# Designing a minibinder for an Amycolatopsis repressor-like protein

The target is the tetracyclin repressor-like C-terminal domain-containing protein from Amycolatopsis.

Target sequence: MPDSGTLRDDLLAYATSLAKYLTSPAGNALDRTLASAGDDPITQQLRDQYWDARYAQPGQIAAWAVKRGELPEATDPRFVLELLVAPPHFRIVLTREPLDPDLPARIVDALLHGLLPAADGPPRSRLS

Starting binder sequence: SEEEEEIEEEVAEEIEALLDRIFDFRDRARGHHHDHPLSEEDRKKLKEAIDKLIDLSFRFFDYLQEQAEND

Predicted complex (target, then binder):
């Protein structure tokens, strides 16, 4: 991992690498096969083990950010990662759309604006 | 590059072989009238194939990440 001291940089690095992996023939074929395979117990075991392993490393990124106070203590690290990885899978694996180069950054910025405390506004919300 | 294409082809071939092995276990379990679970030996081999597939996928992910940092 690069010498990154910020949540944004860590998430961006992971999403960028994921996009490159999903556009590769090998990565694309594997994830498409897992998405389209049947629902029998063995196929589900494979799918579950694969996705649990895939989320473990980026889960650490969110967990570390919670420990550092960059994300609220109640943050669910698995959900953060699901939000990070779902759009590239949707575009590349499901709809098979080209990935534009700035998609990872757009995902990360949208995710952080929804996860970080907002400053401001009238004090009508119990969250402000 | 030529070397990157060769590596990717080898990875894709091995991924396909591992998936074929895993799905063969699925087909064996299905073809035995039902309540016939895989033997202990076959369950172990299935786990080994799944572990190998995951390891290969992650090593390839890391390889691609390293290539992007060095371009």
């Amino acid at each position: 991992m690069p010498d990154s001291g910020t949540l944004r940089d860590d998430l961006l690095a992971y999403a960028t690498s994921l996009a490159k992996y999903l556009t590769s023939p090998a990565g694309n074929a594997l994830d498409r096969t897992l998405a389209s395979a049947g629902d029998d117990p063995i196929t589900q075991q494979l799918r579950d083990q694969y996705w649990d392993a895939r989320y473990a490393q980026p889960g650490q990124i969110a967990a570390w950010a919670v420990k550092r106070g960059e994300l609220p203590e109640a943050t669910d690290p698995r959900f953060v990662l699901e939000l990070l990885v779902a759009p590239p899978h949707f575009r590349i694996v499901l709809t098979r759309e080209p990935l534009d180069p700035d998609l990872p950054a757009r995902i990360v910025d949208a995710l952080l604006h929804g996860l970080l405390p907002a400053a401001d506004g009238p004090p009508r919300s119990r969250l402000s | 590059s030529e070397e990157e294409e060769e590596i990717e082809e080898e990875v894709a071939e091995e991924i396909e072989a591992l998936l074929d092995r895993i799905f063969d276990f699925r087909d064996r379990a299905r073809g035995h009238h039902h309540d016939h679970p895989l033997s202990e030996e076959d369950r172990k081999k299935l786990k080994e194939a799944i572990d190998k597939l995951i390891d290969l996928s992650f090593r390839f992910f890391d390889y691609l990440q390293e290539q992007a940092e060095n371009d």

All structures and binding effects described here are computed predictions, not measurements.

## The Asp40 edge and the Tyr21 patch of the target

Is the binder predicted to attach better after R26Q, L38F and Q67N? Its Arg26 lies against target Asp40 and Ile42, its loop residue Leu38 meets that same isoleucine, and its Gln67 grazes target Lys20.

No, it is predicted to attach less well. Gln26 adds hydrogen bonds to target Asp40 and Thr43, but binder Phe23 and Ile54 each lose a contact. Removing a positive charge beside the aspartate may outweigh the new bonds.

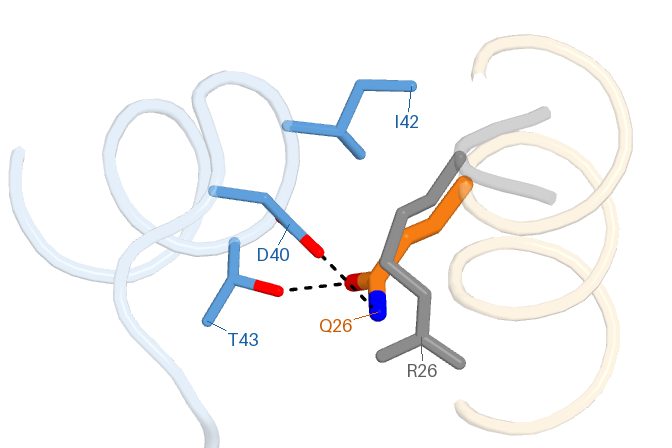
R26Q beside target Asp40, Ile42 and Thr43, with the old side chain gray, the new one orange and target residues blue. Only one of the repeated predictions is pictured each time, with dashes for its possible hydrogen bonds; a bond that most other predictions lack is treated as absent in the text.

Is a candidate with I15V, F58P and F61T expected to bind worse? Binder Ile15 touches target Ala26 and Leu30, Phe58 covers target Ala53 and Arg54, and Phe61 nestles among target Tyr14, Ser17, Leu18, Tyr21 and Arg54.

Yes, its predicted binding is worse. The binder shifts, and none of the new residues makes more than a glancing contact. Threonine is probably too small for the aromatic patch, and proline may distort the second helix.

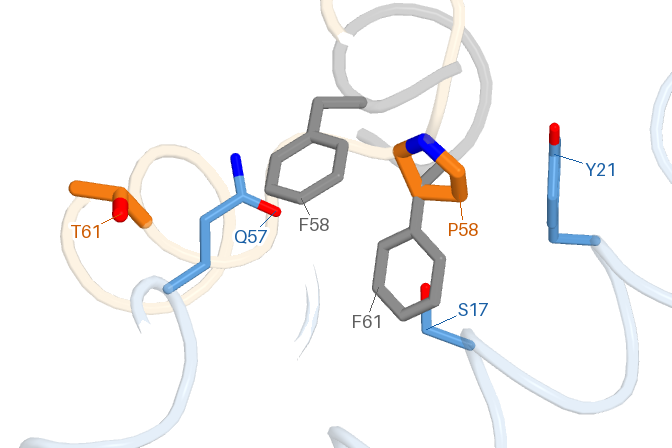
F61T and F58P, with the old binder laid onto the new pose, near target Ser17, Tyr21 and Gln57.

Do F23Y, F61I and Q65L give tighter predicted binding than the running best, still the starting design? Besides binder Phe61 in its patch, they replace Phe23, against target Thr33 and Leu46, and Gln65, against target Ser17.

No, modelled binding is far weaker. Tyr23 loses target Leu46. Ile61 and Leu65 make backbone hydrogen bonds to target Ser17, but Ile61 packs against only target Tyr21, suggesting that a short, branched side chain cannot replace the ring.

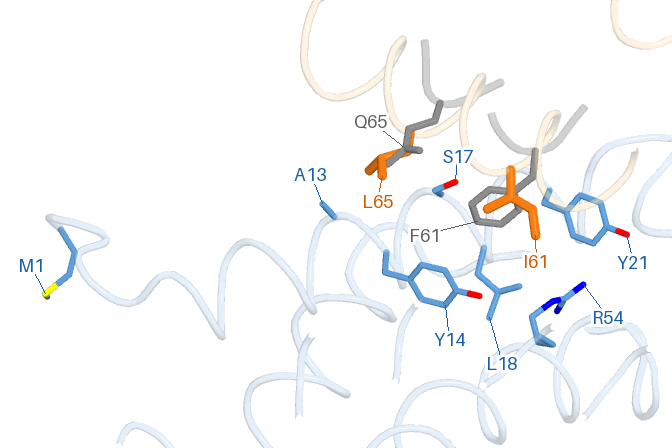
F61I and Q65L with target Ala13, Tyr14, Ser17, Leu18, Tyr21 and Arg54.

True or false: would L53D, F58Y and A68R outperform the running best in modelled binding? On the binder's second helix, Leu53 touches target Leu30, Phe58 covers target Ala53 and Arg54, and Ala68 brushes target Lys20.

False, the candidate is expected to underperform badly. No reliable placement on the target emerges, so its contacts are unknown. Burying a charged aspartate beside a leucine is a plausible cost.

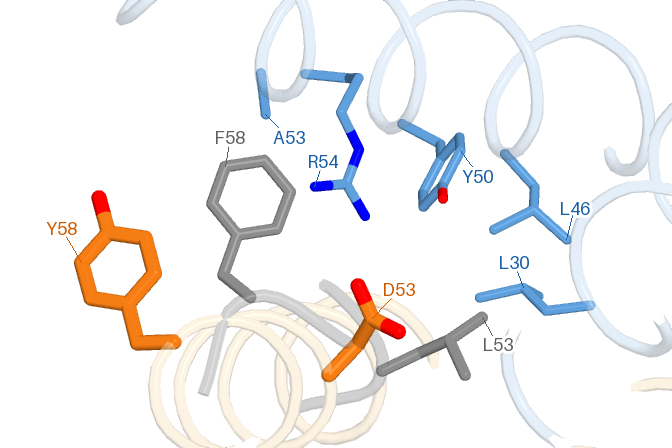
L53D and F58Y, laid onto the earlier design's pose, with target Leu30, Leu46, Tyr50, Ala53 and Arg54.

Gain, loss or no change from R26K, K52A and F58Q? Binder Arg26 rests on target Asp40 and Ile42, Lys52 has no lasting partner on the target, and Phe58 covers target Ala53 and Arg54.

A predicted gain, and all three substitutions enter the running best. Lys26 forms a salt bridge with target Asp40 and hydrogen bonds to target Thr43 and the Ala37 backbone. These may help, though no substitution is tested alone. Gln58 only skims the target, so the ring there seems dispensable.

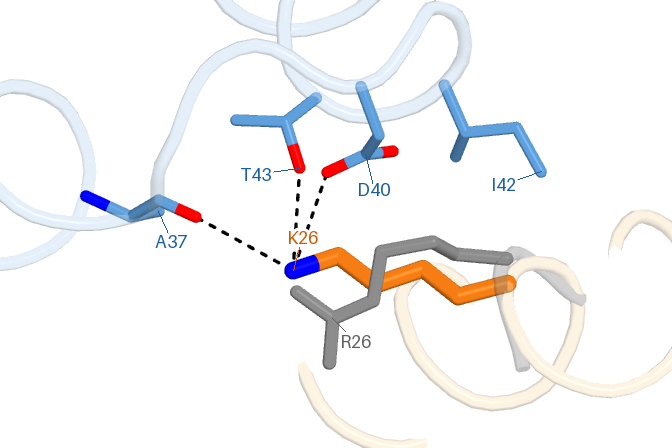
R26K with target Ala37, Asp40, Ile42 and Thr43.

After A12K, F61M and L64I, is the binder expected to attach better than before? Its Ala12 touches target Ala26, Phe61 fills the patch around target Tyr14 and Tyr21, and Leu64 lies on target Lys20 and Tyr21.

No, predicted attachment is about as before, so the running best stays. Met61 and Ile64 keep their predecessors' partners, and Lys12 adds target Pro25. Flexible methionine may mould itself to the space the ring leaves.

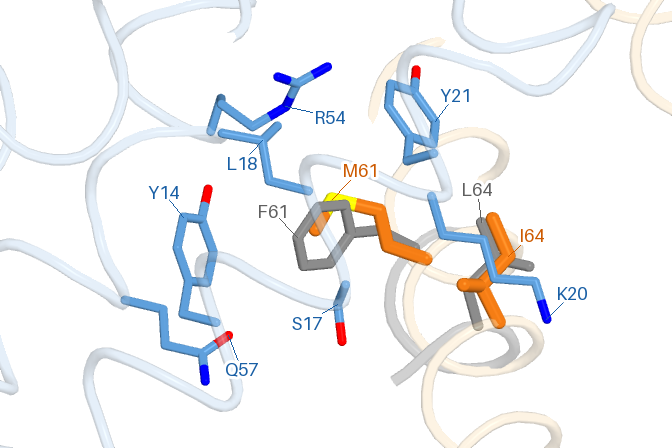
F61M and L64I with target Tyr14, Ser17, Leu18, Lys20 and Tyr21.

## The target's Leu30 and Leu46 and the surfaces flanking them

Is a candidate with K47A, I50Q and L53R predicted to bind worse? Binder Lys47 makes no stable contact, Ile50 lies along target Gln45, Leu46 and Gln49, and Leu53 meets target Leu30.

Yes, far worse in the prediction. Gln50 hydrogen-bonds to target Gln45, while Arg53 leaves target Leu30 to lie on target Leu46 and bond with Gln49. Such bonds probably cannot repay the loss of buried hydrophobic surface.

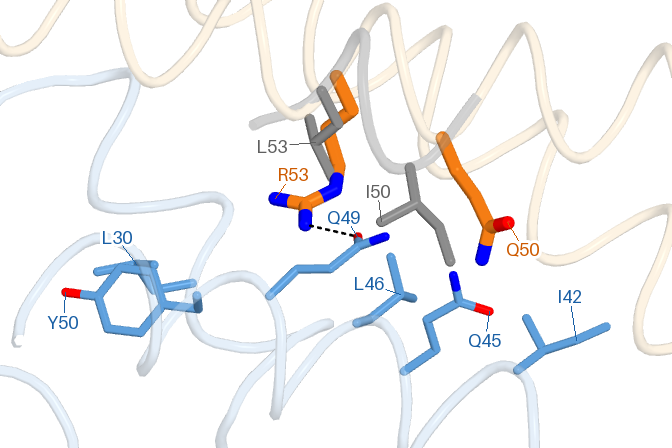
I50Q and L53R with target Leu30, Ile42, Gln45, Leu46, Gln49 and Tyr50.

With L19M, F25W and F61L, is the binder expected to hold more tightly than the running best? Its Leu19 touches target Leu30 and Thr33, Phe25 grazes target Ile42, and Phe61 contacts target Tyr14, Ser17, Leu18 and Tyr21.

No, computed binding is much weaker. Met19 loses target Thr33, Leu61 loses target Leu18, and Trp25 finds no stable partner. Binder Ile15 and Phe23 also shed contacts, hinting at looser packing along the first helix.

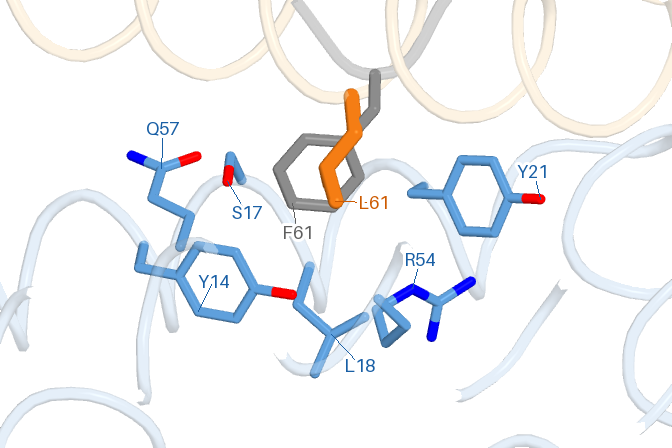
F61L with target Tyr14, Ser17, Leu18, Tyr21, Arg54 and Gln57.

Is it true that V11S, Q58F and L64M would beat the running best in computed binding? Binder Val11 sits on target Ala26, Gln58 skims target Ala53 and Arg54, and Leu64 touches target Lys20 and Tyr21.

No, this candidate is predicted to underperform. Phe58 regains its original packing, but Ser11 hardly reaches the target, Met64 loses target Tyr21, and Lys26 loses its bond to target Ala37. Together these losses may explain the decline.

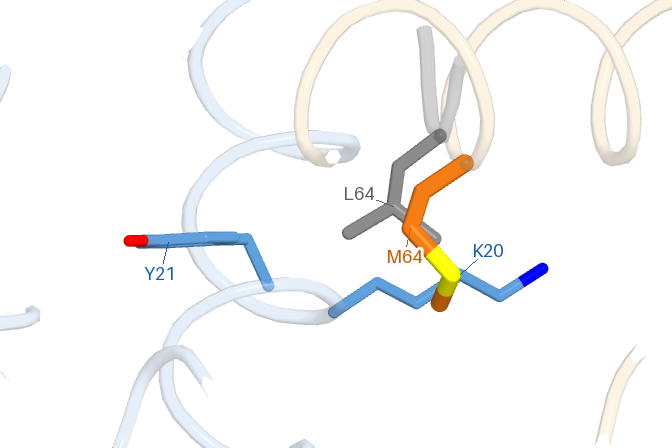
L64M with target Lys20 and Tyr21.

Do A12S, L46P and F60R bring a gain, a loss or no change? Binder Ala12 meets target Ala26, binder Leu46 meets target Ile42, and Phe60 spans target Tyr21, Ser24 and Ala26.

A predicted loss. Arg60 keeps only target Tyr21, and Ser12 moves to target Pro25. Pro46 retains target Ile42 but, lacking a backbone amide hydrogen, may weaken its helix. The missing ring at position 60 could also contribute.

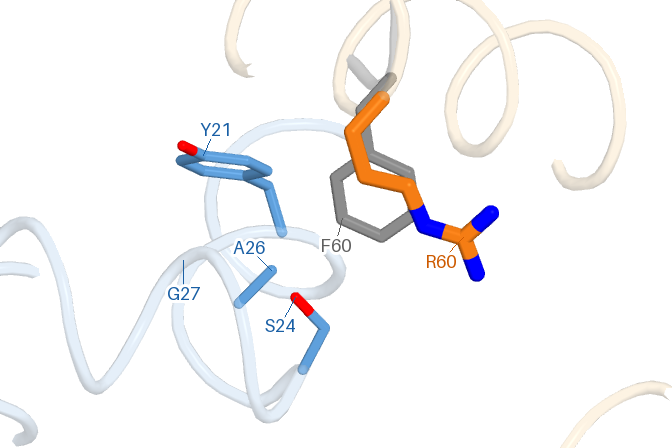
F60R with target Tyr21, Ser24, Ala26 and Gly27.

Does modelled attachment improve after F23L, L46F and Q67R? In the running best, Phe23 reaches target Thr33, Ala37 and Leu46, binder Leu46 touches target Ile42, and Gln67 brushes target Lys20.

No, the binder is expected to attach far less well. Phe46 keeps target Ile42 and Arg67 has no lasting contact, while Leu23 merely grazes target Thr33. Leucine may be too short to bridge the surface that phenylalanine covers.

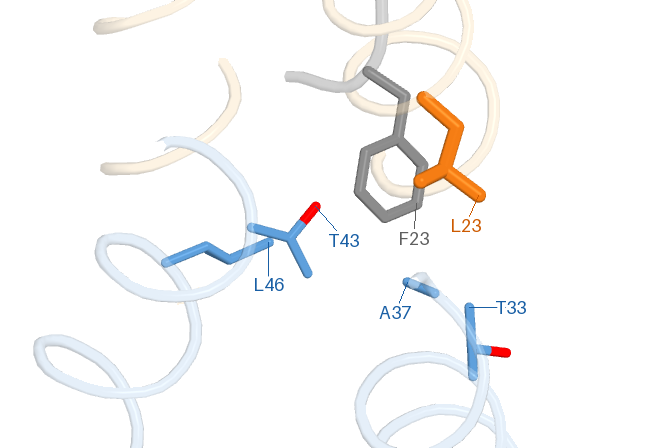
F23L with target Thr33, Ala37, Thr43 and Leu46.

Will I50N, I54Y and F61Q make computed binding worse? Binder Ile50 contacts target Gln45, Leu46 and Gln49, Ile54 contacts target Gln49, Tyr50 and Ala53, and Phe61 occupies the target's Tyr21 patch.

Yes, predicted binding is far worse. The complex is too uncertain for contacts to be read. Two polar amides and a bulky tyrosine probably disrupt the hydrophobic face of the second helix.

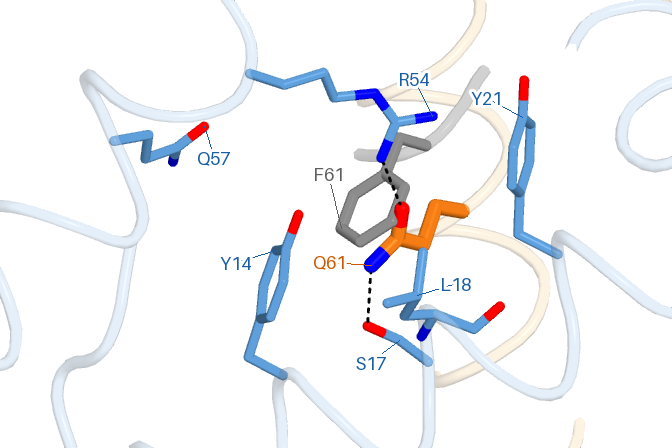
F61Q with target Tyr14, Ser17, Leu18, Tyr21, Arg54 and Gln57.

## The rim of the interface and the target's Gln49 and Tyr50

With A12I, K26R and Q65E, is predicted binding tighter than in the running best? Binder Ala12 touches target Ala26, Lys26 engages target Ala37, Asp40, Ile42 and Thr43, and Gln65 rests on target Ser17.

Yes, modelled binding is tighter, and this candidate becomes the running best. Ile12 covers target Pro25 and Ala26, Glu65 hydrogen-bonds to target Ser17, and binder Glu8 gains a bond to the target's Ala26 backbone. The restored Arg26 lacks lysine's polar links, so the benefit may come from the other positions.

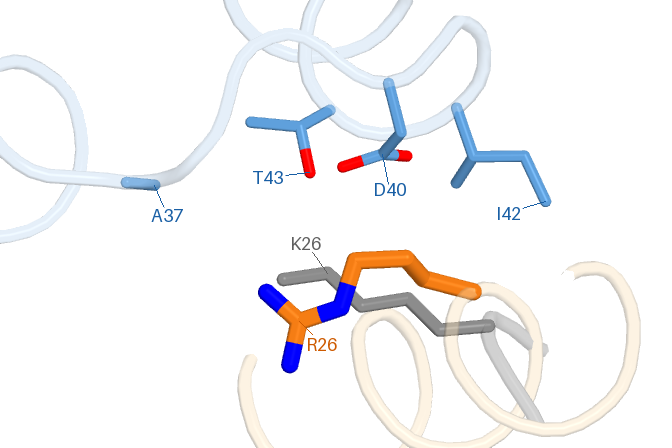
K26R with target Ala37, Asp40, Ile42 and Thr43.

True or false: would V11A, E16R and I54V outdo the running best in modelled binding? Binder Val11 now only brushes target Ala26, Glu16 has no stable contact, and Ile54 lies on target Gln49 and Tyr50.

False, the two are predicted to tie, and the substitutions are not kept. Val54 holds the same partners, and binder Asp51 gains a hydrogen bond to target Gln49. A slightly smaller hydrophobic side chain appears tolerable here.

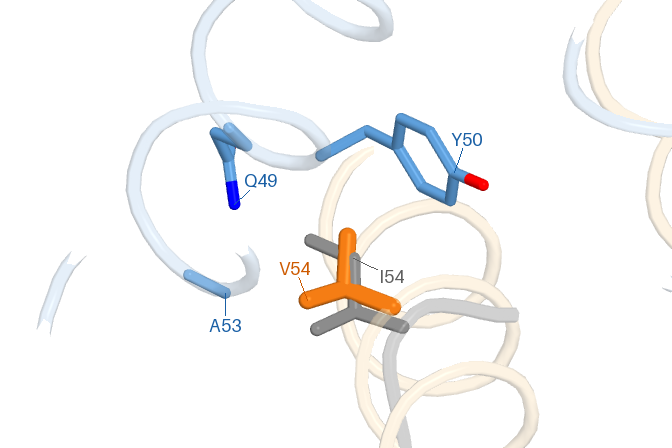
I54V with target Gln49, Tyr50 and Ala53.

Gain, loss or no change from F23Y, L53H and I54V? Binder Phe23 touches target Thr33, Leu53 meets target Leu30, and Ile54 lies on target Gln49 and Tyr50.

A large predicted loss, with no dependable bound arrangement. Since I54V also appears in a tied candidate, suspicion falls on Tyr23 and His53, which bring polar groups to a largely nonpolar surface.

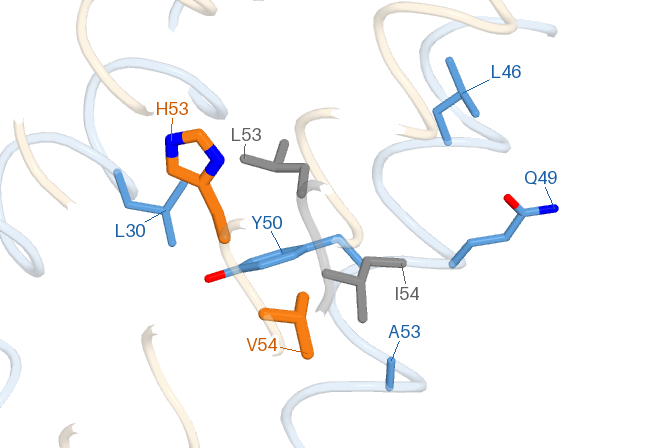
L53H and I54V, laid onto the earlier design's pose, with target Leu30, Leu46, Gln49, Tyr50 and Ala53.

Is the binder predicted to attach better with E8V, Q58Y and F60M? Its Glu8 touches target Pro25 and bonds to the Ala26 backbone, Gln58 skims target Ala53 and Arg54, and Phe60 spans target Tyr21, Ser24 and Ala26.

No, computed attachment is much poorer. Tyr58 hydrogen-bonds to the target's Ala53 backbone, but Val8 makes no lasting contact and Met60 keeps only target Tyr21. The lost grip around target Ala26 is a likely cause.

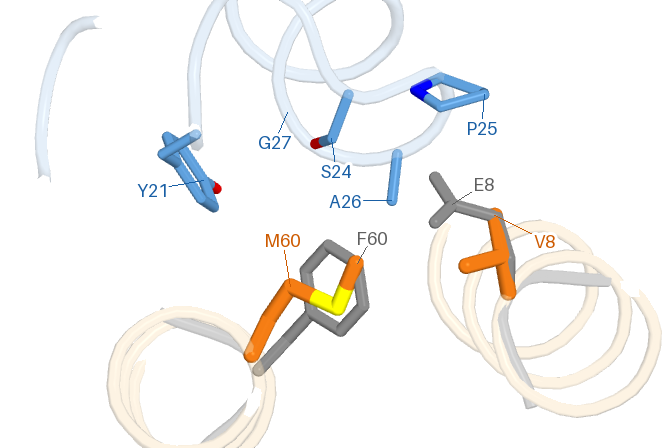
F60M and E8V with target Tyr21, Ser24, Pro25, Ala26 and Gly27.

## The interface as a whole

The best design overall comes from the A12I, K26R and Q65E candidate. It differs from the start by A12I, K52A, F58Q and Q65E, and is predicted to bind better, with a confidently modelled interface.

Final binder sequence: SEEEEEIEEEVIEEIEALLDRIFDFRDRARGHHHDHPLSEEDRKKLKEAIDALIDLSQRFFDYLEEQAEND

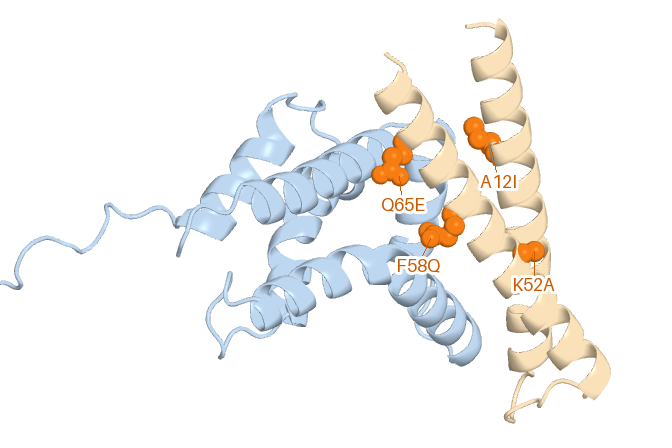
The final complex, with the target pale blue, the binder pale orange and side chains that differ from the start as orange spheres.

The predictions favor a continuous hydrophobic face across both binder helices. Binder Ile15, Leu19 and Leu53 gather on target Leu30, Ile22 and Ile50 cover target Leu46, and Ile54 meets target Gln49 and Tyr50. Phenylalanine is preferred at binder positions 23, 60 and 61, with Leu64 helping to cover target Tyr21. Methionine at 61, isoleucine at 64 and valine at 54 appear tolerated.

At the rim, the favored binder has Ile12 over target Pro25 and Ala26, glutamates at 8 and 65 accepting hydrogen bonds, and glutamine at 58. It keeps positive charge near target Asp40, with arginine or lysine at 26 and, in the final design, a salt bridge from Arg30.

The predictions argue against polar or charged residues at binder positions 50 and 53, proline within the second helix, and threonine, isoleucine, leucine or glutamine at 61. New hydrogen bonds repeatedly fail to rescue candidates that lose hydrophobic packing. Because the substitutions come in groups, each single-position preference remains an inference.